Fitting a nanobody to a DUF4325 domain-containing protein

How does a binder hold a surface that is partly greasy and partly charged? The target, a DUF4325 domain-containing protein from Pseudomonadota, offers a largely helical site where nonpolar side chains lie among acids and bases. Covering the nonpolar ones releases water, but any polar group buried along the way needs a new partner.

Target sequence: MKPMMKTCNISIARDFSTVPAGRYATDGDVSGEVFRECLLRPVLLKGLQVTIDLDDTEGYGSSFLEEAFGGLVREGFTANQLKTMITFISHEDPSLIEEILTYIDDAQRNQH

Starting nanobody: EVQLVESGGGLVQAGGSLRLSCVASGIIVRGDLLAWYRQPPGNERDWVATIFRSRIFYADSVKGRFTVSRDNAKNTLYLQMNSLEPEDTATYYCWDYFSKIWGQGTLVTVSS

This is the structural model for those sequences.
């Protein structure tokens, strides 16, 4: 029997907010910067595989998603690290996964 | 200048409790995103908990055992640690996200 990979499961709806909104901490306590710094980056720094469940919210703004995930690149992760470490669940709107990966790739390109 | 000083560490038996303090000196203008980390001997720093305004987030390994609180009048962040286990042995650090300043750390040793 193969050893199980150690994983961390984050549900944005259950663990953060059903109404995520805003980009920076100064915009509010359910913003992309707050989610990134309070939940996401700490788990990634532990080197865990992370599953992020996007279902069961009232939706996502581009500013929230870009800051949460594109911001990880600005904080020193590479796009390849993030794609290796993170698995997304988005049954309600699978296009969110493609949008997030675009923000990660764009942030990587803008690091030059 | 912001300076963070942890205190309250010591030797405690398994099952015991300990309260750590992190006192901020100077004016904390943007210090509303604070965290506790710990570094077990010979290991990397490991996230414990983060507080942003009224929102508190815990690592799974400490949920239900550790409680973060703060006293804004004293510029002090607290970590109440209950049901301590030998695996909780570490140097505990507080961290201020906006200033990027770490405290010097306080050692907690949990004996069996």
């Amino acid at each position: 029997m193969k050893p199980m990979m150690k994983t961390c499961n984050i549900s944005i709806a259950r663990d953060f907010s059903t109404v995520p909104a805003g980009r920076y901490a100064t915009d509010g306590d359910v913003s992309g910067e707050v989610f990134r710094e309070c939940l996401l980056r700490p788990v990634l720094l532990k080197g865990l595989q992370v599953t992020i469940d996007l279902d069961d919210t009232e939706g996502y703004g581009s500013s929230f998603l870009e800051e949460a995930f594109g911001g990880l690149v600005r904080e020193g992760f590479t796009a390849n690290q993030l794609k290796t470490m993170i698995t997304f669940i988005s049954h309600e709107d699978p296009s969110l996964i493609e949008e997030i990966l675009t923000y990660i790739d764009d942030a990587q390109r803008n690091q030059h | 200048e912001v300076q963070l000083v942890e205190s309250g560490g010591g030797l405690v038996q398994a099952g015991g409790s300990l309260r750590l303090s992190c006192v901020a000196s100077g004016i904390i203008v943007r210090g509303d995103l604070l965290a506790w980390y710990r570094q077990p001997p010979g290991n990397e720093r490991d996230w414990v908990a983060t507080i942003f305004r009224s929102r508190i987030f815990y690592a799974d390994s400490v949920k239900g055992r550790f409680t973060v609180s703060r006293d804004n009048a004293k510029n002090t962040l607290y970590l109440q640690m209950n049901s301590l286990e030998p695996e909780d042995t570490a140097t505990y650090y507080c961290w201020d996200y906006f200033s990027k300043i770490w405290g010097q750390g306080t050692l907690v040793t949990v004996s069996s």

The structures here are computed, and so are the binding outcomes judged from them; nothing is measured. Residues are numbered sequentially along each chain, not by an antibody scheme.

The starting binder lays F52 and F57 of its second binding loop, CDR2, on the target's nonpolar patches, while its R55 and Y97 supply hydrogen bonds. Each step makes substitutions in the parent, the best design so far, and is compared with it.

Step 1. What verdict would you give L to V at position 33 with W to Y at position 95?

Prediction: Unfavourable; computed binding drops sharply. The binder's L33, in CDR1, rests on the target's C38, and its W95, in CDR3, grazes the target's E37 and R41. With both side chains shortened, no reliable complex emerges. Lost bulk may be the cause, but either change could be responsible. The parent stays.

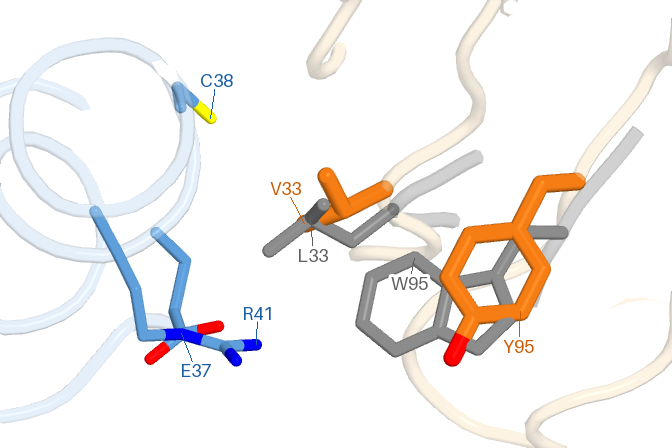
L to V at 33 and W to Y at 95 near target E37, C38 and R41, with old side chains gray, new ones orange and target residues blue. Each close-up shows one of several predicted models, with close polar atoms joined by dashes; the text goes by what most predictions agree on, which may be fewer bonds.

Step 2. Predict the outcome of R to Q at position 55 on complex formation.

Prediction: Complex formation is expected to be disfavoured. The binder's R55, in CDR2, lies against the target's F16 and D29 and hydrogen-bonds to their backbone. Glutamine leaves the binding position uncertain. It can donate hydrogen bonds too, but is shorter and uncharged, so it probably cannot make the same bridge. Arginine remains.

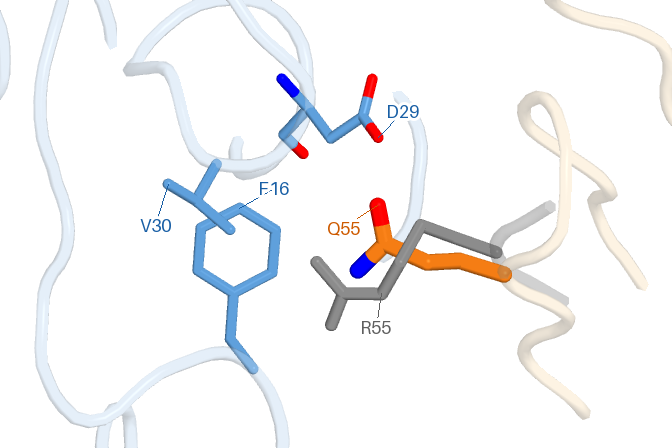
R to Q at 55 beside target F16, D29 and V30.

Step 3. Is R to K at position 53 likely to make the binder stickier?

Prediction: Yes, it is predicted to be stickier. The binder's R53, in CDR2, only brushes the target's A25 and G28, and lysine brushes A25 alone. The positive charge survives on a slimmer side chain, though such faint contacts do not explain the gain. The K53 design becomes the parent.

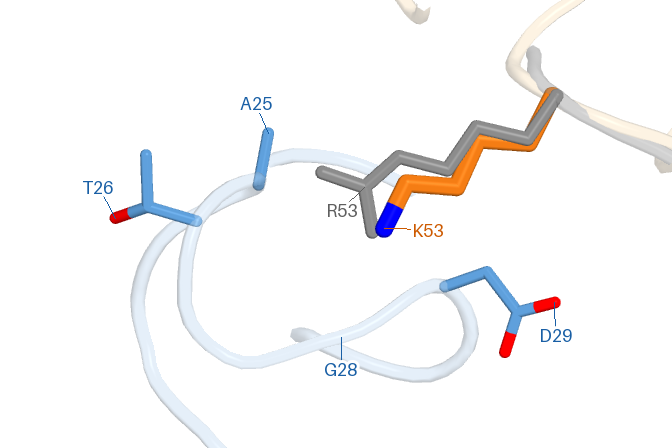
R to K at 53 near target A25, T26, G28 and D29.

Step 4. True or false: L to F at position 33 with F to W at position 52 would boost predicted affinity.

Prediction: False; predicted affinity falls steeply. Binder position 33 still touches the target's E37 and C38, position 52 still covers its A25, D29 and V34, and the binder's Y97 adds packing on the target's E33. The contacts give no clear reason for the loss, although the larger rings may crowd the fit. Neither is kept.

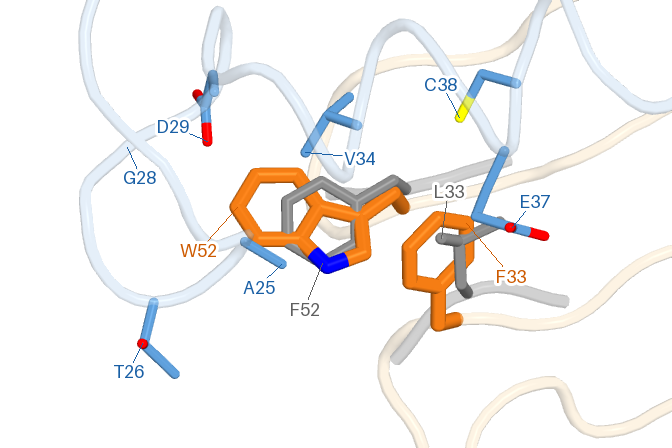
F to W at 52 and L to F at 33 facing target A25, D29, V34, E37 and C38.

Step 5. Could R to N at position 55 with Y to N at position 97 weaken the interaction?

Prediction: Yes, it likely weakens it greatly. The binder gives up R55, with its backbone hydrogen bonds, and Y97 in CDR3, which hydrogen-bonds to the target's E33 and R36 and leans on E37. No dependable arrangement results. Asparagine is probably too short to inherit either role, and the pair is dropped.

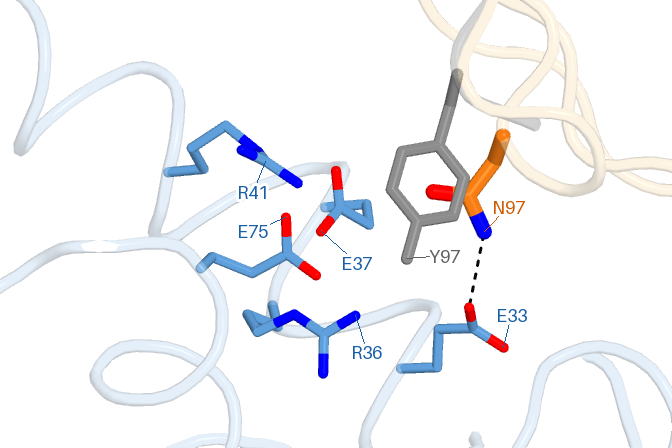
Y to N at 97 near target E33, R36, E37 and R41.

Step 6. Identify the impact of F to L at position 52 on predicted binding strength.

Prediction: Modelled binding strength decreases greatly. The binder's F52 spreads across the target's A25, D29 and V34, whereas the leucine variant cannot be placed with confidence. Both residues are hydrophobic, so this patch seems to need the breadth of a flat ring as well. F52 stays.

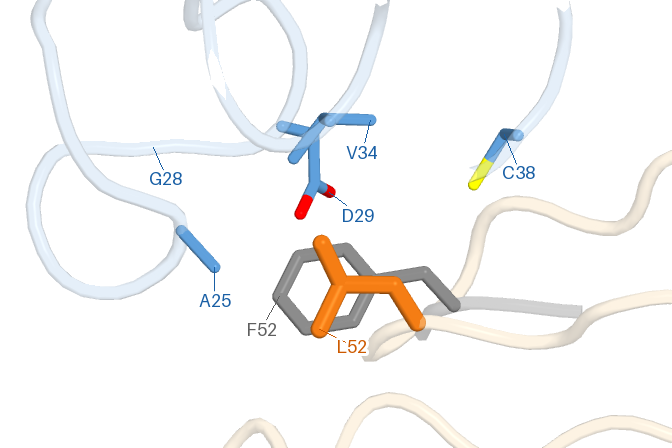
F to L at 52 against target A25, D29, V34 and C38.

Step 7. How would you judge Y to N at position 97 on its own?

Prediction: Unfavourable; expected binding goes far down. Even with the binder's R55 intact, no convincing complex forms. This parent apparently relies on the tyrosine's reach to the target's E33 and R36, or on its ring lying over E37. The substitution is set aside.

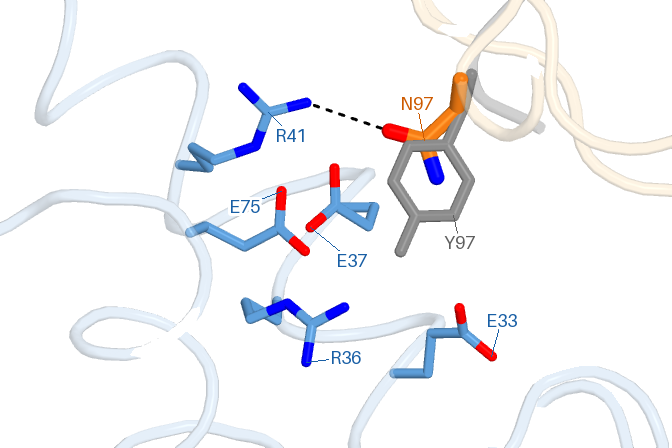
Y to N at 97 with target E33, R36, E37 and R41.

Step 8. What do K to R at position 53 and Y to H at position 97 do to complex formation?

Prediction: Complex formation is predicted to be strongly disfavoured, with no trustworthy placement on the target. Binder position 53, which skims the target's A25, reverts to the less favoured arginine. Histidine offers a polar ring at 97, but may fall short of the target's E33 and R36. The effects are mixed together, and the parent is unchanged.

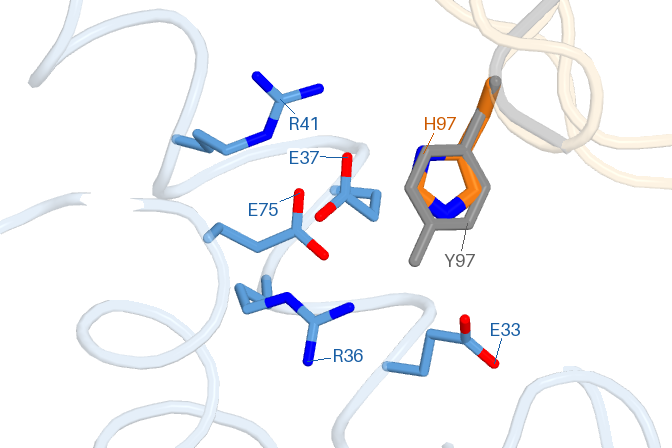
Y to H at 97 near target E33, R36, E37 and R41.

Step 9. Are F to V at position 57 and W to N at position 95 likely to make the binder stickier?

Prediction: No, it is likely far less sticky. The binder's F57 covers a nonpolar patch formed by the target's F16, C38 and L39, while its W95 has only glancing contact with E37 and R41. Without these rings the complex is poorly defined. Valine plausibly underfills the patch, though losing tryptophan may also disturb CDR3. Both rings stay.

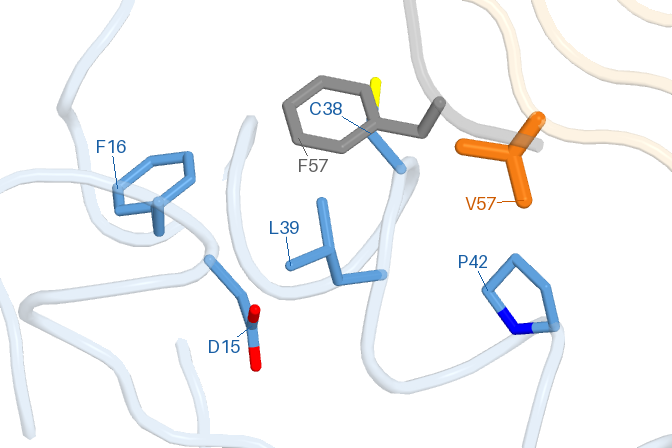
F to V at 57 beside target F16, C38, L39 and P42.

Step 10. True or false: A to F at position 59 with Y to N at position 97 would raise predicted affinity.

Prediction: True, predicted affinity goes up. The binder's A59, at the end of CDR2, has no lasting target contact, but phenylalanine reaches the target's K46 and L48. A ring suits both leucine and the hydrocarbon stem of lysine. The binder's N97 rests on the target's E37 and hydrogen-bonds to R41, although the binder's K100 now sits near that same positive charge.

Y to N alone fares badly on this parent in step 7, so F59 makes the difference, probably by supplying a fresh anchor. Whether N97 helps or is merely tolerated remains open. Both enter the new parent.

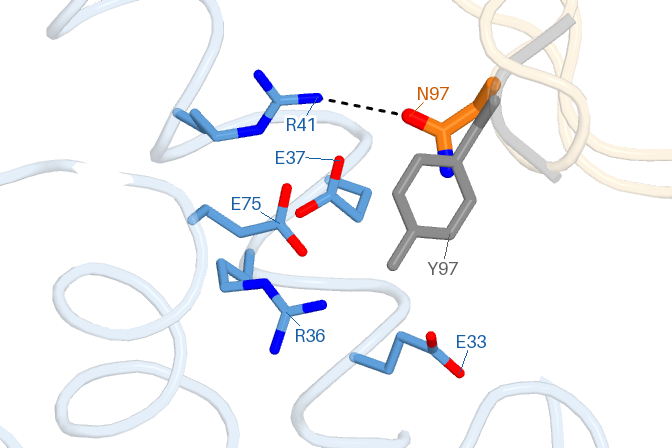
Y to N at 97 among target E33, R36, E37 and R41.

Step 11. Might F to A at position 59 with N to L at position 97 weaken the interaction?

Prediction: Yes, it is expected to weaken it severely. The binder loses its ring against the target's K46 and L48, and leucine cannot replace the hydrogen bond to R41. No credible bound structure remains. Either loss could matter, and the parent stands.

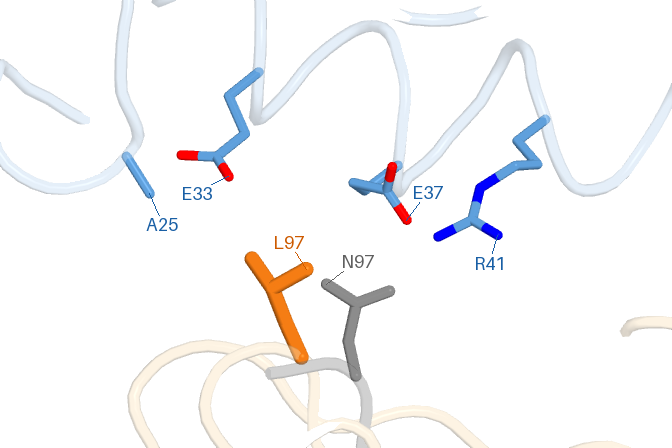
N to L at 97 near target A25, E33, E37 and R41.

Step 12. What is the impact of F to A at position 59 with N to F at position 97?

Prediction: Computed binding strength decreases sharply, and the binder again finds no settled position. This amounts to the step 3 design without the hydroxyl of its Y97. The comparison suggests that, when F59 is absent, a ring alone cannot serve the target's charged patch around E33, R36 and E37. The variant is discarded.

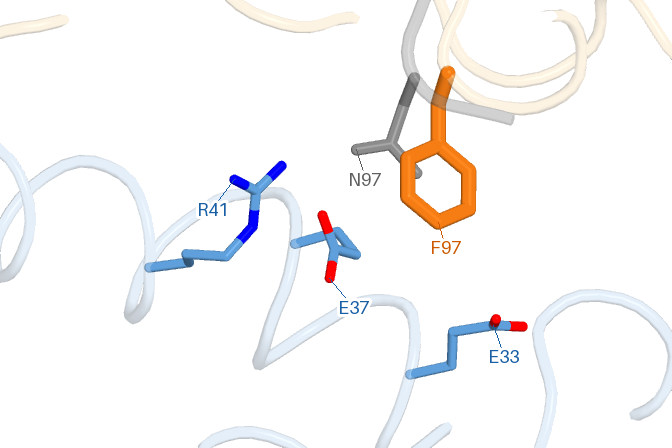
N to F at 97 beside target E33, E37 and R41.

Step 13. What verdict would you give F to Y at both positions 57 and 59?

Prediction: Unfavourable; modelled binding goes down a long way. The binder's Y57 keeps the target's F16 and C38 and adds L39, while Y59 stays on K46 and L48. Elsewhere, the binder's K53 gains a salt bridge to the target's D29, but R55 loses its hydrogen bond to that residue's backbone. The hydroxyls may be costly to bury or may shift the loop; neither is tested alone. Both phenylalanines remain.

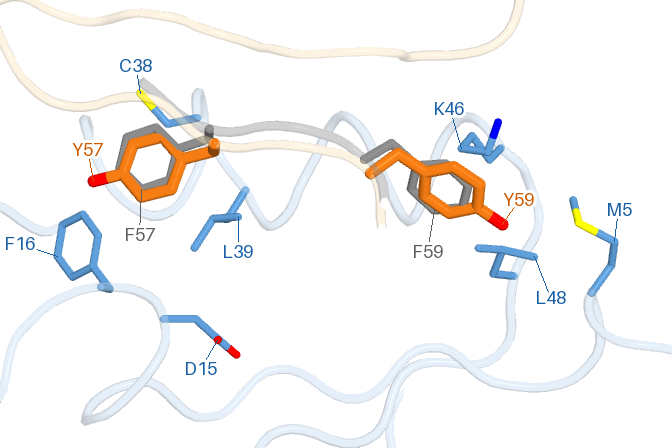
F to Y at 57 and 59 against target F16, C38, L39, K46 and L48.

Step 14. Predict how F to E at position 98 affects complex formation.

Prediction: Complex formation is expected to be heavily disfavoured. The binder's F98, in CDR3, lies on the target's A25 and E33, while glutamate holds no consistent contact. It removes a nonpolar surface and brings an acid toward another acid, which probably repels it. F98 is retained.

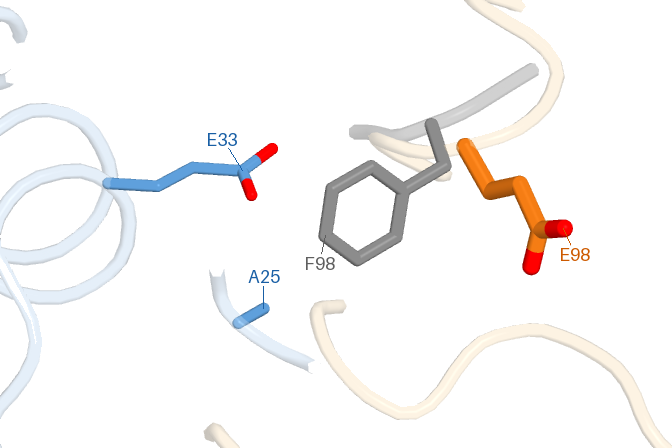
F to E at 98 near target A25 and E33.

Step 15. Would F to N at position 57 with F to A at position 59 make the binder stickier?

Prediction: No, it is predicted to be much less sticky. The binder loses the ring on the target's F16 and C38 together with the ring on K46 and L48, and its placement becomes doubtful. A small amide and a methyl group presumably cover too little of these surfaces. The parent carries on.

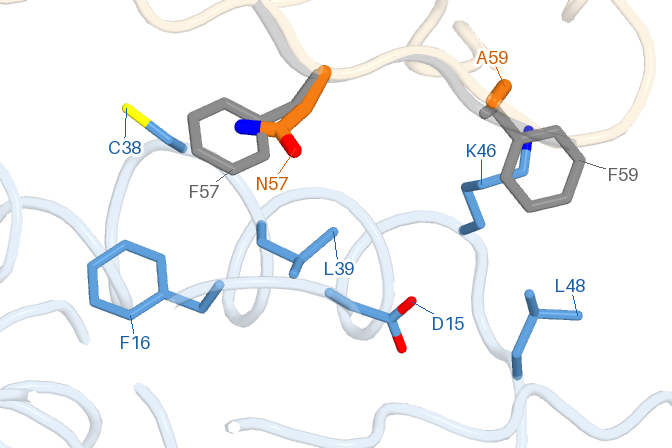
F to N at 57 and F to A at 59, laid onto the earlier design's pose, near target F16, C38, L39, K46 and L48.

Step 16. True or false: F to W at position 52, by itself, would boost predicted affinity.

Prediction: False; predicted affinity goes down. Tryptophan keeps the target's A25, D29 and V34, reaches C38 and hydrogen-bonds to D29. The binder also gains a backbone hydrogen bond from W47 to the target's K46 and a salt bridge from K53 to D29. However, its R55 loses both packing and hydrogen bonding with D29. As in step 13, the new salt bridge seems not to repay that loss. Phenylalanine stays.

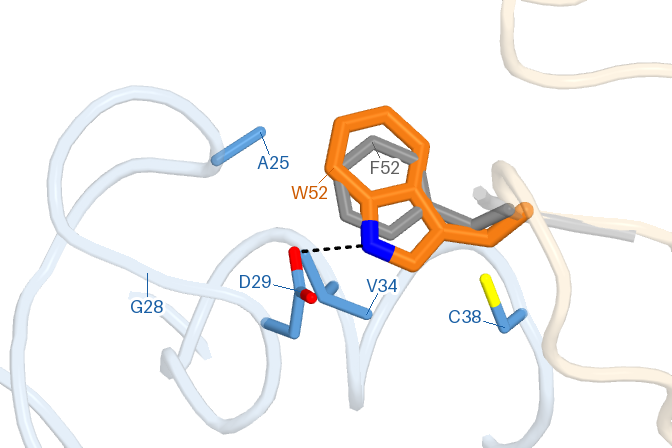
F to W at 52 over target A25, D29, V34 and C38.

Step 17. Could I to T at position 28 with L to I at position 33 weaken the interaction?

Prediction: Unlikely; it is predicted to strengthen it. Both changes lie in the binder's CDR1. Position 28 has no stable target contact before or after, and I33 sits on the target's C38 just as leucine does. Isoleucine may fit better, or threonine may suit the loop, but the contacts cannot say. Both pass into the new parent.

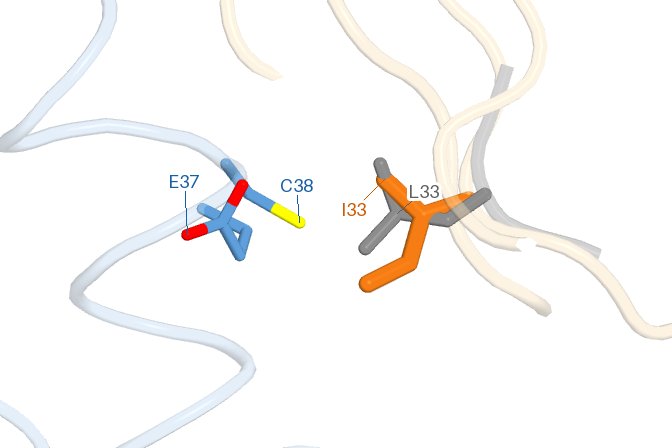
L to I at 33 beside target E37 and C38.

Step 18. Identify the effect of F to I at position 57 on predicted binding strength.

Prediction: Expected binding strength decreases greatly. Isoleucine still meets the target's C38 and L39 but no longer reaches F16, which suggests that the phenyl ring is needed to span the patch. The binder's R55 settles on F16 and its I33 on the target's E37, while its D46 stops packing against the target's K46. F57 is kept.

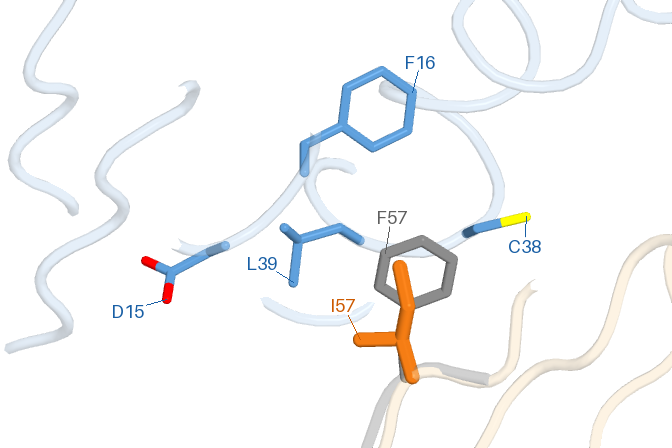
F to I at 57 facing target F16, C38 and L39.

Step 19. What is your verdict on N to S at position 97?

Prediction: Neutral; computed binding is essentially flat. In this parent the binder's N97 both rests on and hydrogen-bonds to the target's E37. Serine keeps only the bond, while the binder's I33 picks up contact with E37 and its K100 moves clear of the target's R41. Either small polar residue appears adequate here, and the parent keeps N97.

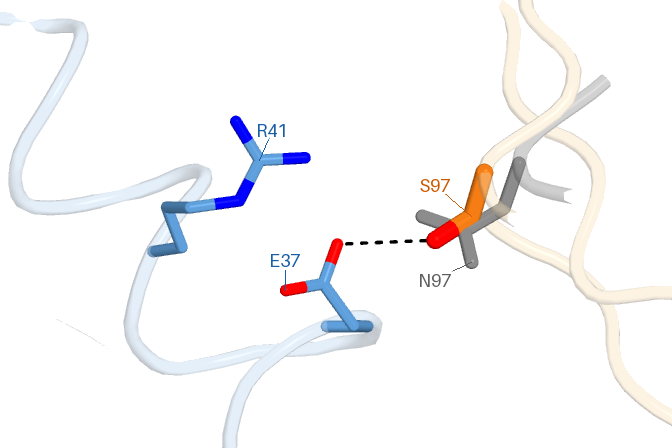
N to S at 97 near target E37 and R41.

The best design overall comes from step 17 and carries T28, I33, K53, F59 and N97. It is predicted to bind far better than the start, with a confidently modelled interface.

Final nanobody: EVQLVESGGGLVQAGGSLRLSCVASGITVRGDILAWYRQPPGNERDWVATIFKSRIFYFDSVKGRFTVSRDNAKNTLYLQMNSLEPEDTATYYCWDNFSKIWGQGTLVTVSS

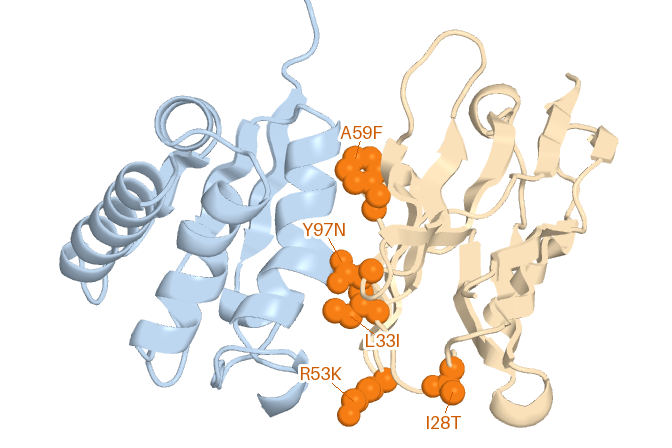
The whole final complex, with the target pale blue, the binder pale orange and side chains that differ from the start as orange spheres.

What does this target want from a binder? The predictions favour phenylalanines along CDR2: F52 on the target's A25, D29 and V34, F57 across its F16, C38 and L39, and F59 against its K46 and L48. They also favour keeping F98 in CDR3. Around these rings, the binder's I33 and T50 cover the target's C38, and framework W47 lies along its L39, P42, V43 and K46.

For polar contacts, the predictions favour the binder's R55 bonded to the target backbone at F16 and D29, with lysine rather than arginine at nearby position 53. Position 97 accepts a small polar side chain bonding to the target's E37 when F59 is present; without F59, tyrosine fares best of those tried. Salt bridges from the binder's D46 to the target's K46 and from its K100 to the target's E75 complete the modelled interface, though neither is tested directly.

The predictions argue against leucine or tryptophan at binder position 52, smaller side chains at 57, tyrosines at 57 and 59 together, an acid at 98, and new contacts gained at the expense of R55's backbone hydrogen bonds.